# Reading an aromatic pocket: a nanobody against an ABM domain protein

Let's begin with a tryptophan. It sat on a strand of the target, an ABM domain-containing protein from a Chloroflexota bacterium, with two phenylalanines and a methionine close by. Around that greasy patch ran a ring of acidic residues. The question was what a nanobody should bring to such a place.

Everything here was computed, not measured: the structures are models, and each change in binding reflects how a structure prediction model scored that variant's interface. Whether any of these designs really binds is unknown.

Target sequence: MAEPVVFISHFRVKEGGDQRLREGWTSIVAQLEPTRPRTLMFELYADGAHDQATIVHVFADADAMDRHFEGADERSRAIYEYIQPTGWEIYGQASPAAVEQMQREAAESGVSLTVQAEPMGGFLRLAPSTG

Starting nanobody: QVQLVESGGGLVQAGGSLRLSCAASGSIGSVNIMGWYRQAPGKQRELVAAISNRGSTEYADSVKGRFTISRDNAKNTVYLQMNSLKPGDTAVYYCNLKKYGKFVLFDYWGQGTQVTVSS

A model of the two together, with the target as the first chain:
Amino acid sequence: MAEPVVFISHFRVKEGGDQRLREGWTSIVAQLEPTRPRTLMFELYADGAHDQATIVHVFADADAMDRHFEGADERSRAIYEYIQPTGWEIYGQASPAAVEQMQREAAESGVSLTVQAEPMGGFLRLAPSTG
Amino acid sequence: QVQLVESGGGLVQAGGSLRLSCAASGSIGSVNIMGWYRQAPGKQRELVAAISNRGSTEYADSVKGRFTISRDNAKNTVYLQMNSLKPGDTAVYYCNLKKYGKFVLFDYWGQGTQVTVSS
Repeated sequence: MAEPVVFISHFRVKEGGDQRLREGWTSIVAQLEPTRPRTLMFELYADGAHDQATIVHVFADADAMDRHFEGADERSRAIYEYIQPTGWEIYGQASPAAVEQMQREAAESGVSLTVQAEPMGGFLRLAPSTG
Repeated sequence: QVQLVESGGGLVQAGGSLRLSCAASGSIGSVNIMGWYRQAPGKQRELVAAISNRGSTEYADSVKGRFTISRDNAKNTVYLQMNSLKPGDTAVYYCNLKKYGKFVLFDYWGQGTQVTVSS
């Protein structure tokens, strides 16, 4: 049974990196929007000073997350120069391989990682209810 | 964890040549860039040359035509052939590895090796 997966990535924007980050983000969105139809949300938010930012991902299921990150190492090269990840949060049941990879990268980099895999109830609504 | 070990620095007369080597130990990932930066006293560290795992290269303008970067992927080793050396090339040369993970960039540096070019 498919269940949504949420991945939230927190990072610091390096000094002088705001414009370059925006440009790289625009390019990544242009690549992914037509090619990742099961990524339900892919949004970047920043604080008022633009020195801390967050990417929120919502995926239809674990497979959607796996497909989303195919090629990420090549795709994100320019952005990685302008950010430093500080924390990752995963909610829902991502694939074991994705969690293991993220655990390895968190351990090597020192990024904090929170995994809360068991859903406790709720709903997801992508469009308002009619009526 | 990755360690970078440089070798090949030393003293050479102007017009001479040196070859630097840097071997990476550990997992360097399938997407990475290895390269050389240098820092002279009182100067900022600057890129000298870089080469991707697929062989794409980049050079600083000041070294184009004189320096050649290459790599041996089987040994995870990068080389910098430095010809026609000038006193202005005197600096500590640092090996760099940018390892691109799925979720983060890992940026590793060597200890540095001194290159001194006498006039």

Both chains are numbered straight along the sequence, with no antibody scheme. The tryptophan was the target's Trp88, and its neighbors were Phe7, Phe69 and Met102. The binder reached them mainly with Phe103, in CDR3. Nearby, binder Arg54 and Lys99 formed salt bridges with the target's Glu74 and Glu108. This was the first baseline, and each mutant was compared with the best design so far.

## 1. Val31→Ile/Phe103→Glu

In the baseline, CDR1 Val31 rested against the target's Asp73 and Glu74. Phe103 filled the pocket formed by Phe7, Phe69, Trp88 and Met102, beside Glu105.

This mutant was predicted to destabilize the complex severely, and the baseline stayed. The model gave no pose it trusted, so new contacts can't be read. A likely reason is that glutamate put a negative charge among aromatic rings and next to the target's own Glu105.

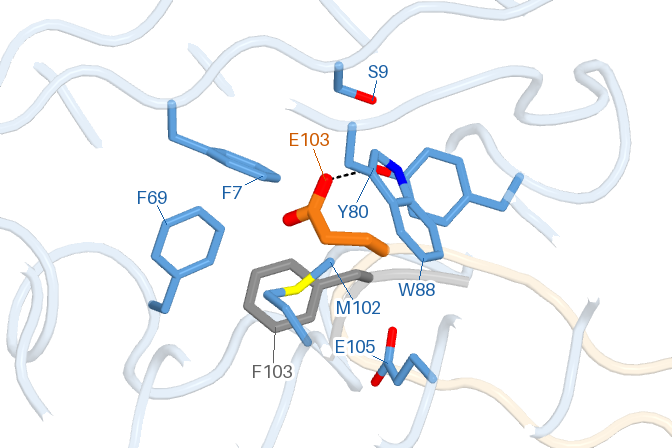
Phe103→Glu in orange over the old side chain in gray, with target residues including Phe7, Phe69, Trp88 and Glu105 in blue. Only one of the repeated predictions is pictured each time, with dashes for its possible hydrogen bonds; some don't hold up in repeat predictions, and the text doesn't count them.

## 2. Phe106→Asp/Tyr108→Asp

Next came two residues further along CDR3. Phe106 lay against the target's Glu105, Glu108 and Ser109, while Tyr108 hydrogen-bonded to Glu108.

The predicted effect was again a large destabilization, and neither substitution was kept. No reliable pose emerged here either. Two new acids facing two target glutamates probably meant repulsion.

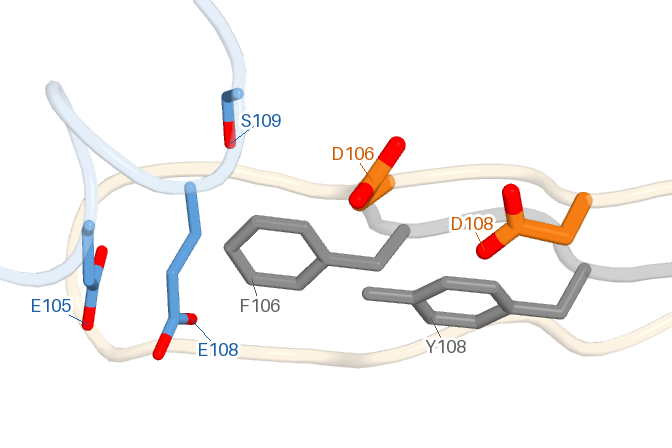
Phe106→Asp and Tyr108→Asp, shown with the target's Glu105, Glu108 and Ser109.

## 3. Phe103→Leu/Tyr108→Val

Here the pocket residue Phe103 became a leucine, and Tyr108, with its hydrogen bond to the target's Glu108, became a valine.

The model predicted a plain loss of stability, so the baseline held. Leu103 still met Phe7, Trp88 and Met102 but lost Phe69, and Val108 had no lasting contact. Lys102 picked up a salt bridge with the target's Asp73, which evidently did not compensate. Leucine's smaller, non-aromatic side chain may have filled the pocket less well.

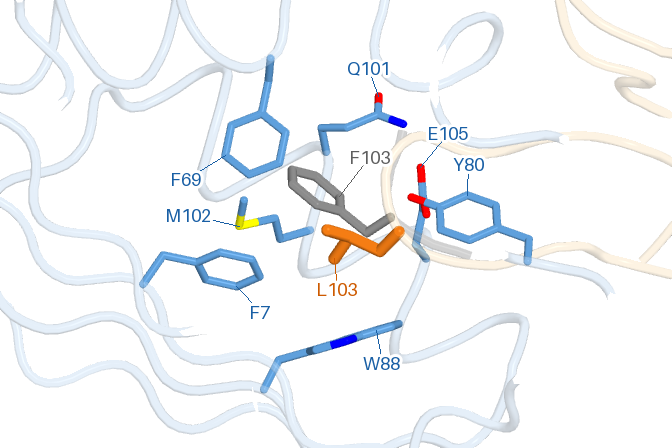
Phe103→Leu, shown with target residues including Phe7, Phe69, Trp88 and Met102.

## 4. Val31→Thr/Tyr100→Val

Val31 touched the target's Asp73 and Glu74. CDR3 Tyr100 spread across Asp73, Arg77 and Tyr80.

Together these substitutions were predicted to destabilize the complex, clearly though not drastically, and they were dropped. Thr31 made only slight contact with the same two acids. Val100 kept Asp73 but lost Arg77 and Tyr80, and the neighboring Lys102 lost a backbone hydrogen bond to Tyr80. Valine was probably too small to cover what tyrosine had covered.

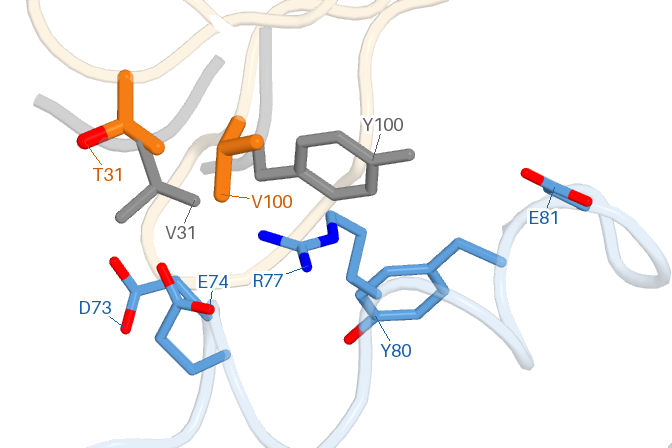
Tyr100→Val and Val31→Thr, shown with target residues including Asp73, Glu74, Arg77 and Tyr80.

## 5. Phe103→Trp/Val104→Tyr

Back to the pocket. Phe103 was in its usual place, and Val104 beside it touched the target's Pro85, Trp88, Glu105 and Ser109.

This mutant was predicted to stabilize the complex, and both substitutions were carried forward into a new baseline. Trp103 kept the pocket contacts and added Gln101. Tyr104 gained a hydrogen bond to Gln84 and a contact with Val111. Larger aromatic surfaces plausibly suited this patch, though the pair was never separated.

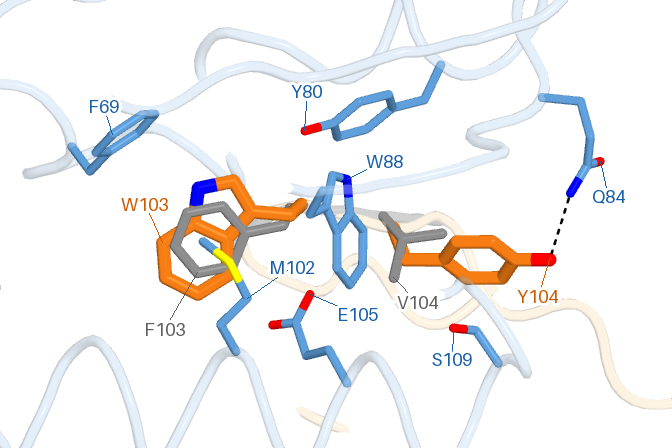
Phe103→Trp and Val104→Tyr, shown with target residues including Phe69, Gln84, Trp88 and Ser109.

## 6. Trp103→Tyr/Tyr104→His

Both new residues now changed again: Trp103 in the pocket, and Tyr104 with its hydrogen bond to the target's Gln84.

A strong destabilization was predicted, leaving the baseline in place. Tyr103 still met Phe7, Phe69, Trp88 and Met102, but His104 lost Gln84 and Val111. Tyr100 gained a hydrogen bond to the target's Glu81. Both replacement rings were smaller, which may have cost coverage, yet the contacts don't fully explain so large a drop.

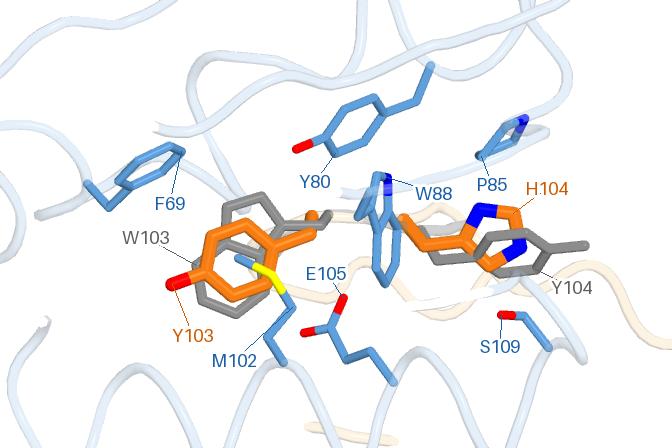
Trp103→Tyr and Tyr104→His, shown with target residues including Phe69, Pro85, Trp88 and Ser109.

## 7. Tyr100→Phe/Phe106→Leu

In this baseline Tyr100 lay against the target's Arg77, and Phe106 against Glu105, Glu108 and Ser109.

The model expected the complex to be much less stable, and the baseline stood. Phe100 kept Arg77, but Leu106 held only Ser109. Tyr104 also shifted, trading its hydrogen bond to Gln84 for one to Glu108. Leucine's smaller, non-aromatic side chain was perhaps a poor stand-in for Phe106.

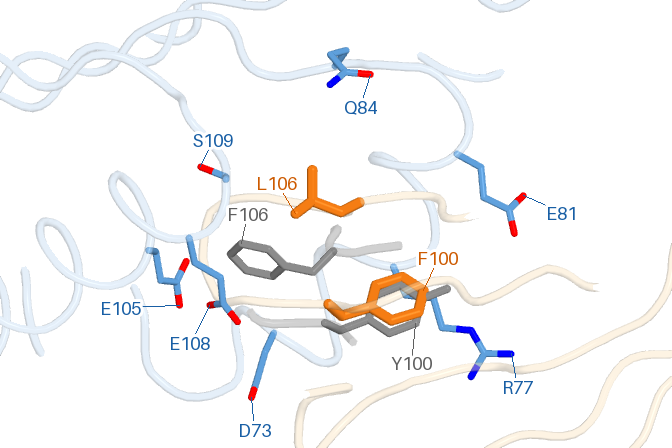
Phe106→Leu and Tyr100→Phe, shown with target residues including Arg77, Glu105, Glu108 and Ser109.

## 8. Lys102→Pro/Tyr104→Asn

Lys102 rested against the target's Phe69 and Gln101, and its backbone hydrogen-bonded to Tyr80 and Glu105. Tyr104 covered Pro85, Trp88, Ser109 and Val111.

Predicted stability fell sharply, and neither substitution survived. Pro102 kept only the backbone bond to Tyr80. Asn104 still touched Pro85 and Trp88 and hydrogen-bonded to Ser109, but lost Gln84 and Val111. Asparagine, small and without a ring, likely covered less of this surface.

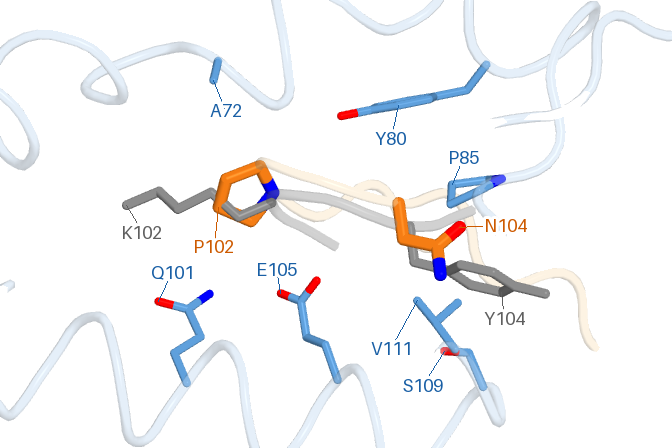
Tyr104→Asn and Lys102→Pro, shown with target residues including Tyr80, Pro85, Gln101 and Val111.

## 9. Gly101→Glu/Trp103→Leu

Gly101 made only light contact with the target's Asp73, Tyr80 and Glu105. Trp103 was the pocket residue.

This pair was predicted to destabilize the complex heavily, so the baseline remained. Glu101 did find partners, including a hydrogen bond to the target's Gln101, but it sat close to the target's Glu105. Leu103 kept the pocket but lost Gln101. Repulsion between the two glutamates is one plausible cost.

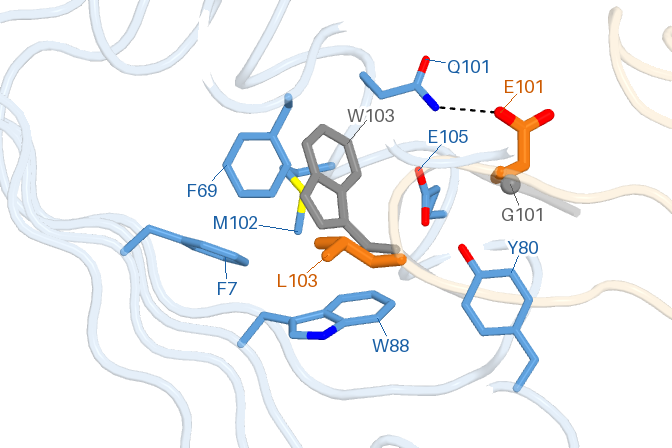
Trp103→Leu and Gly101→Glu, shown with target residues including Phe7, Trp88, Gln101 and Glu105.

## 10. Gly101→Arg/Tyr108→His

With the charge at 101 reversed, what would you expect? Gly101 had its light contacts, Glu105 among them, and Tyr108 its hydrogen bond to the target's Glu108.

The prediction was a large destabilization, with no pose solid enough to interpret. The baseline was unchanged. Arginine's charge should have suited the acidic surroundings, so its bulk in place of glycine may have been the difficulty.

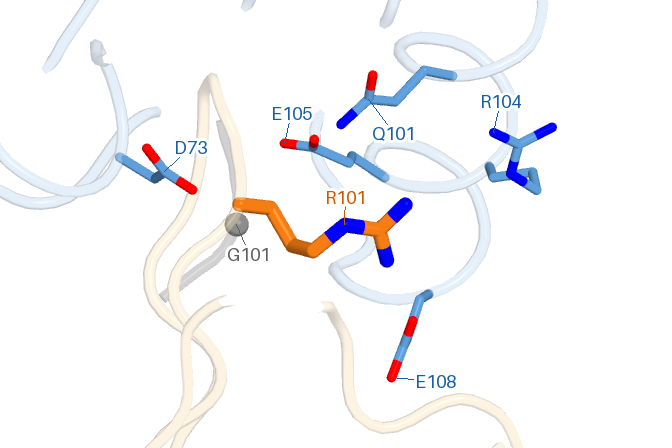
Gly101→Arg, shown with target residues including Asp73, Gln101, Glu105 and Glu108.

## 11. Lys102→Ser/Trp103→Phe

Lys102 touched the target's Phe69 and Gln101, while Trp103 occupied the pocket. This mutant returned position 103 to its original phenylalanine.

It was predicted to destabilize the complex, plainly but less than many others, and was set aside. Ser102 kept both backbone hydrogen bonds, to Tyr80 and Glu105, but lost its side-chain contacts. Phe103 kept the pocket, without Gln101. Less side-chain surface at both positions is the simplest reading.

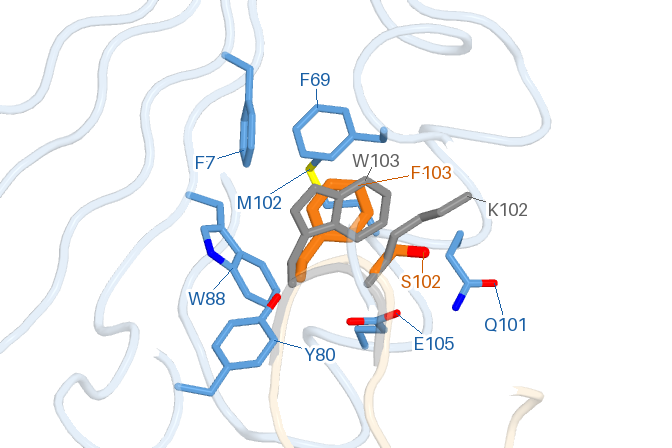
Trp103→Phe and Lys102→Ser, shown with target residues including Phe7, Phe69, Trp88 and Gln101.

## 12. Arg54→Leu/Tyr104→Ser

Arg54, in CDR2, held a salt bridge with the target's Glu74. Tyr104 had its broad set of contacts around Trp88.

The complex was predicted to be far less stable, and the baseline continued. Leu54 found no steady contact. Ser104 kept Trp88 and hydrogen-bonded to Glu105, but lost Gln84, Pro85, Ser109 and Val111. Serine was probably too small for the job, though the lost salt bridge may also have mattered.

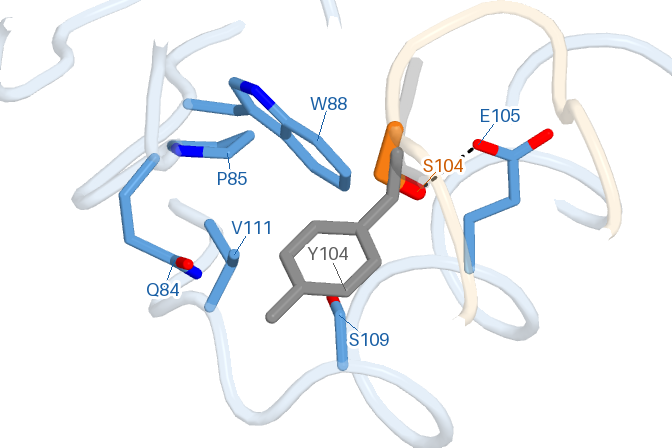
Tyr104→Ser, shown with target residues including Gln84, Pro85, Trp88 and Val111.

## 13. Gly101→Thr/Leu105→Glu

Gly101 again, with its light contacts, was joined by binder Leu105, which lay against the target's Tyr80.

This mutant was predicted to stabilize the complex, and both substitutions entered the baseline. Thr101 hydrogen-bonded to the target's Glu105, and binder Glu105 stayed against Tyr80. Trp103 added Ala98, although Lys99 lost its salt bridge with Glu108. A small polar side chain at 101 plausibly helped; the contacts don't show what the glutamate contributed.

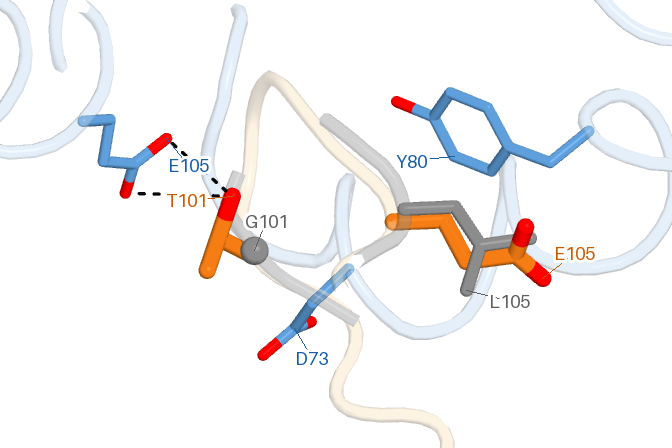
Gly101→Thr and Leu105→Glu, shown with the target's Asp73, Tyr80 and Glu105.

## 14. Tyr104→His/Phe106→Gly

Tyr104 still hydrogen-bonded to the target's Gln84 and covered Trp88. Phe106 lay against Glu105, Glu108 and Ser109.

Another severe destabilization was predicted, without a dependable pose, and the baseline stayed put. Glycine offered no side chain to replace the phenylalanine ring, which may be part of the story.

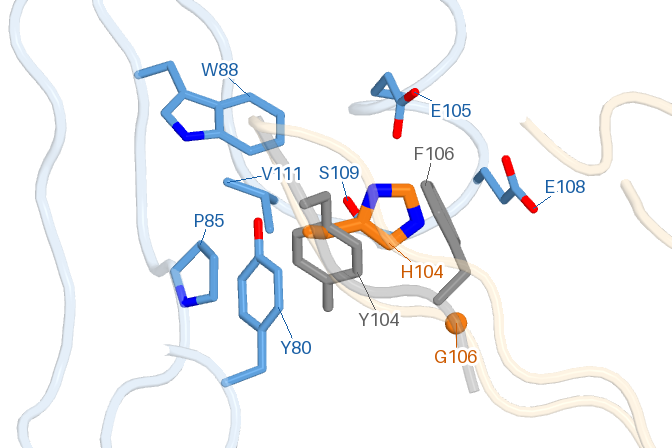
Tyr104→His and Phe106→Gly, shown with target residues including Trp88, Glu105, Glu108 and Val111.

## 15. Thr101→Leu/Glu105→Gln

Thr101 had its hydrogen bond to the target's Glu105, and binder Glu105 its contact with Tyr80.

The model predicted a much weaker complex and no trustworthy pose, so neither change was adopted. Leucine's side chain cannot hydrogen-bond, which may have mattered beside a glutamate.

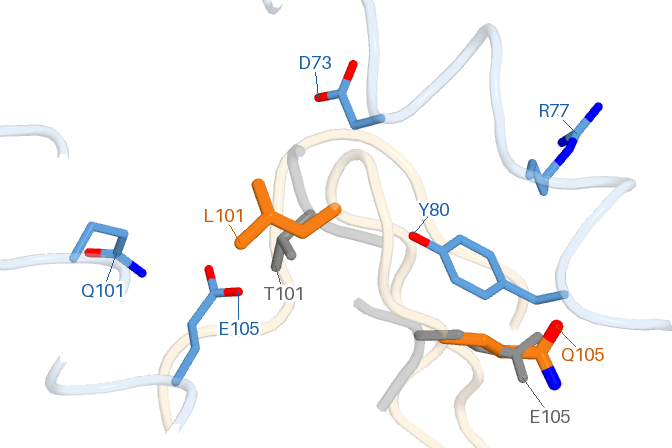
Thr101→Leu and Glu105→Gln, the variant laid onto the earlier design's pose, with target residues including Tyr80, Gln101 and Glu105.

## 16. Tyr100→Asp/Glu105→Lys

Tyr100 now touched the target's Asp73, Arg77 and Tyr80, and binder Glu105 still met Tyr80.

Destabilization was predicted once more, and it was large; the baseline was retained. The binder moved to a different pose, where Asp100 had no steady contact and Lys105 formed a salt bridge with the target's Glu81. An aspartate near the target's Asp73 likely disfavored the original arrangement.

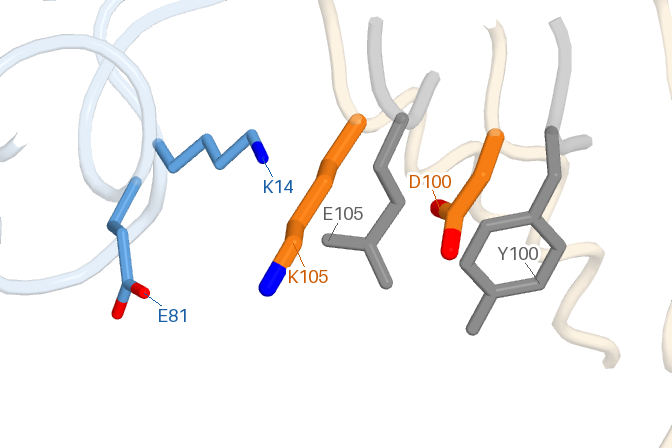
Glu105→Lys and Tyr100→Asp, the old binder laid onto the new pose, with the target's Lys14 and Glu81.

## 17. Glu105→Gly/Tyr108→Arg

Binder Glu105 lay against the target's Tyr80. Tyr108 both touched and hydrogen-bonded to the target's Glu108.

The predicted loss of stability was large, and the baseline was kept. Arg108 formed a salt bridge with Glu108, and Lys99 regained its own, yet Gly105 had only faint contact with Tyr80. Glycine's missing side chain may have cost more than the added charge pairing returned.

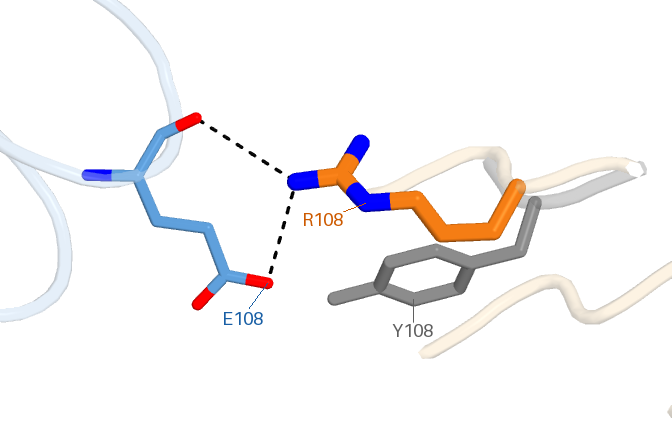
Tyr108→Arg, shown with the target's Glu108.

## The final design

That was the last mutant. The best design carried Gly101→Thr, Phe103→Trp, Val104→Tyr and Leu105→Glu, and was predicted to stabilize the complex greatly relative to the start.

Final nanobody: QVQLVESGGGLVQAGGSLRLSCAASGSIGSVNIMGWYRQAPGKQRELVAAISNRGSTEYADSVKGRFTISRDNAKNTVYLQMNSLKPGDTAVYYCNLKKYTKWYEFDYWGQGTQVTVSS

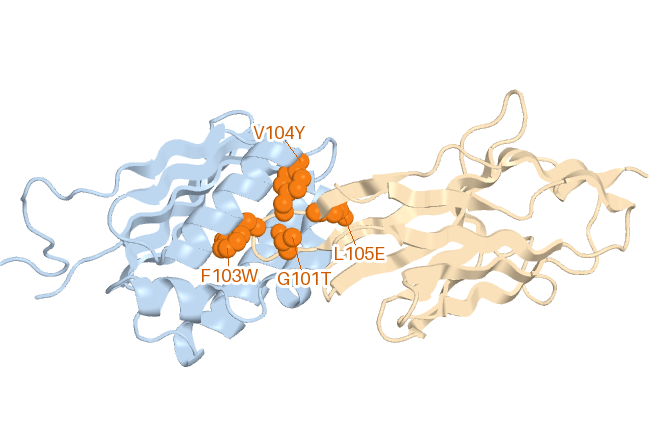
The whole final complex, target in pale blue and binder in pale orange, with the side chains that differ from the start as orange spheres.

## What this target wants from a binder

The predictions favor a CDR3 rich in aromatics. At 103, facing Phe7, Phe69, Trp88 and Met102, they favor tryptophan; phenylalanine, tyrosine and leucine each fared worse in its place, always alongside another change. At 104, tyrosine suits the surface around Gln84, Pro85 and Trp88, where histidine, asparagine and serine all appeared in losing pairs.

Phenylalanine at 106 and tyrosine at 100 and 108 also look worth keeping, since no tested replacement was part of an improvement. At 101, the predictions favor a small polar threonine beside the target's Glu105 over leucine, glutamate or arginine. Glutamate at 105 is favored too, but for reasons the contacts leave unclear.

What to avoid? Acids at 100, 103, 106 or 108, near the target's own acidic residues, and small side chains where a ring now lies. Nor should salt bridges be trusted alone: several losing mutants gained one. Because every mutant paired two substitutions, each of these lessons remains provisional.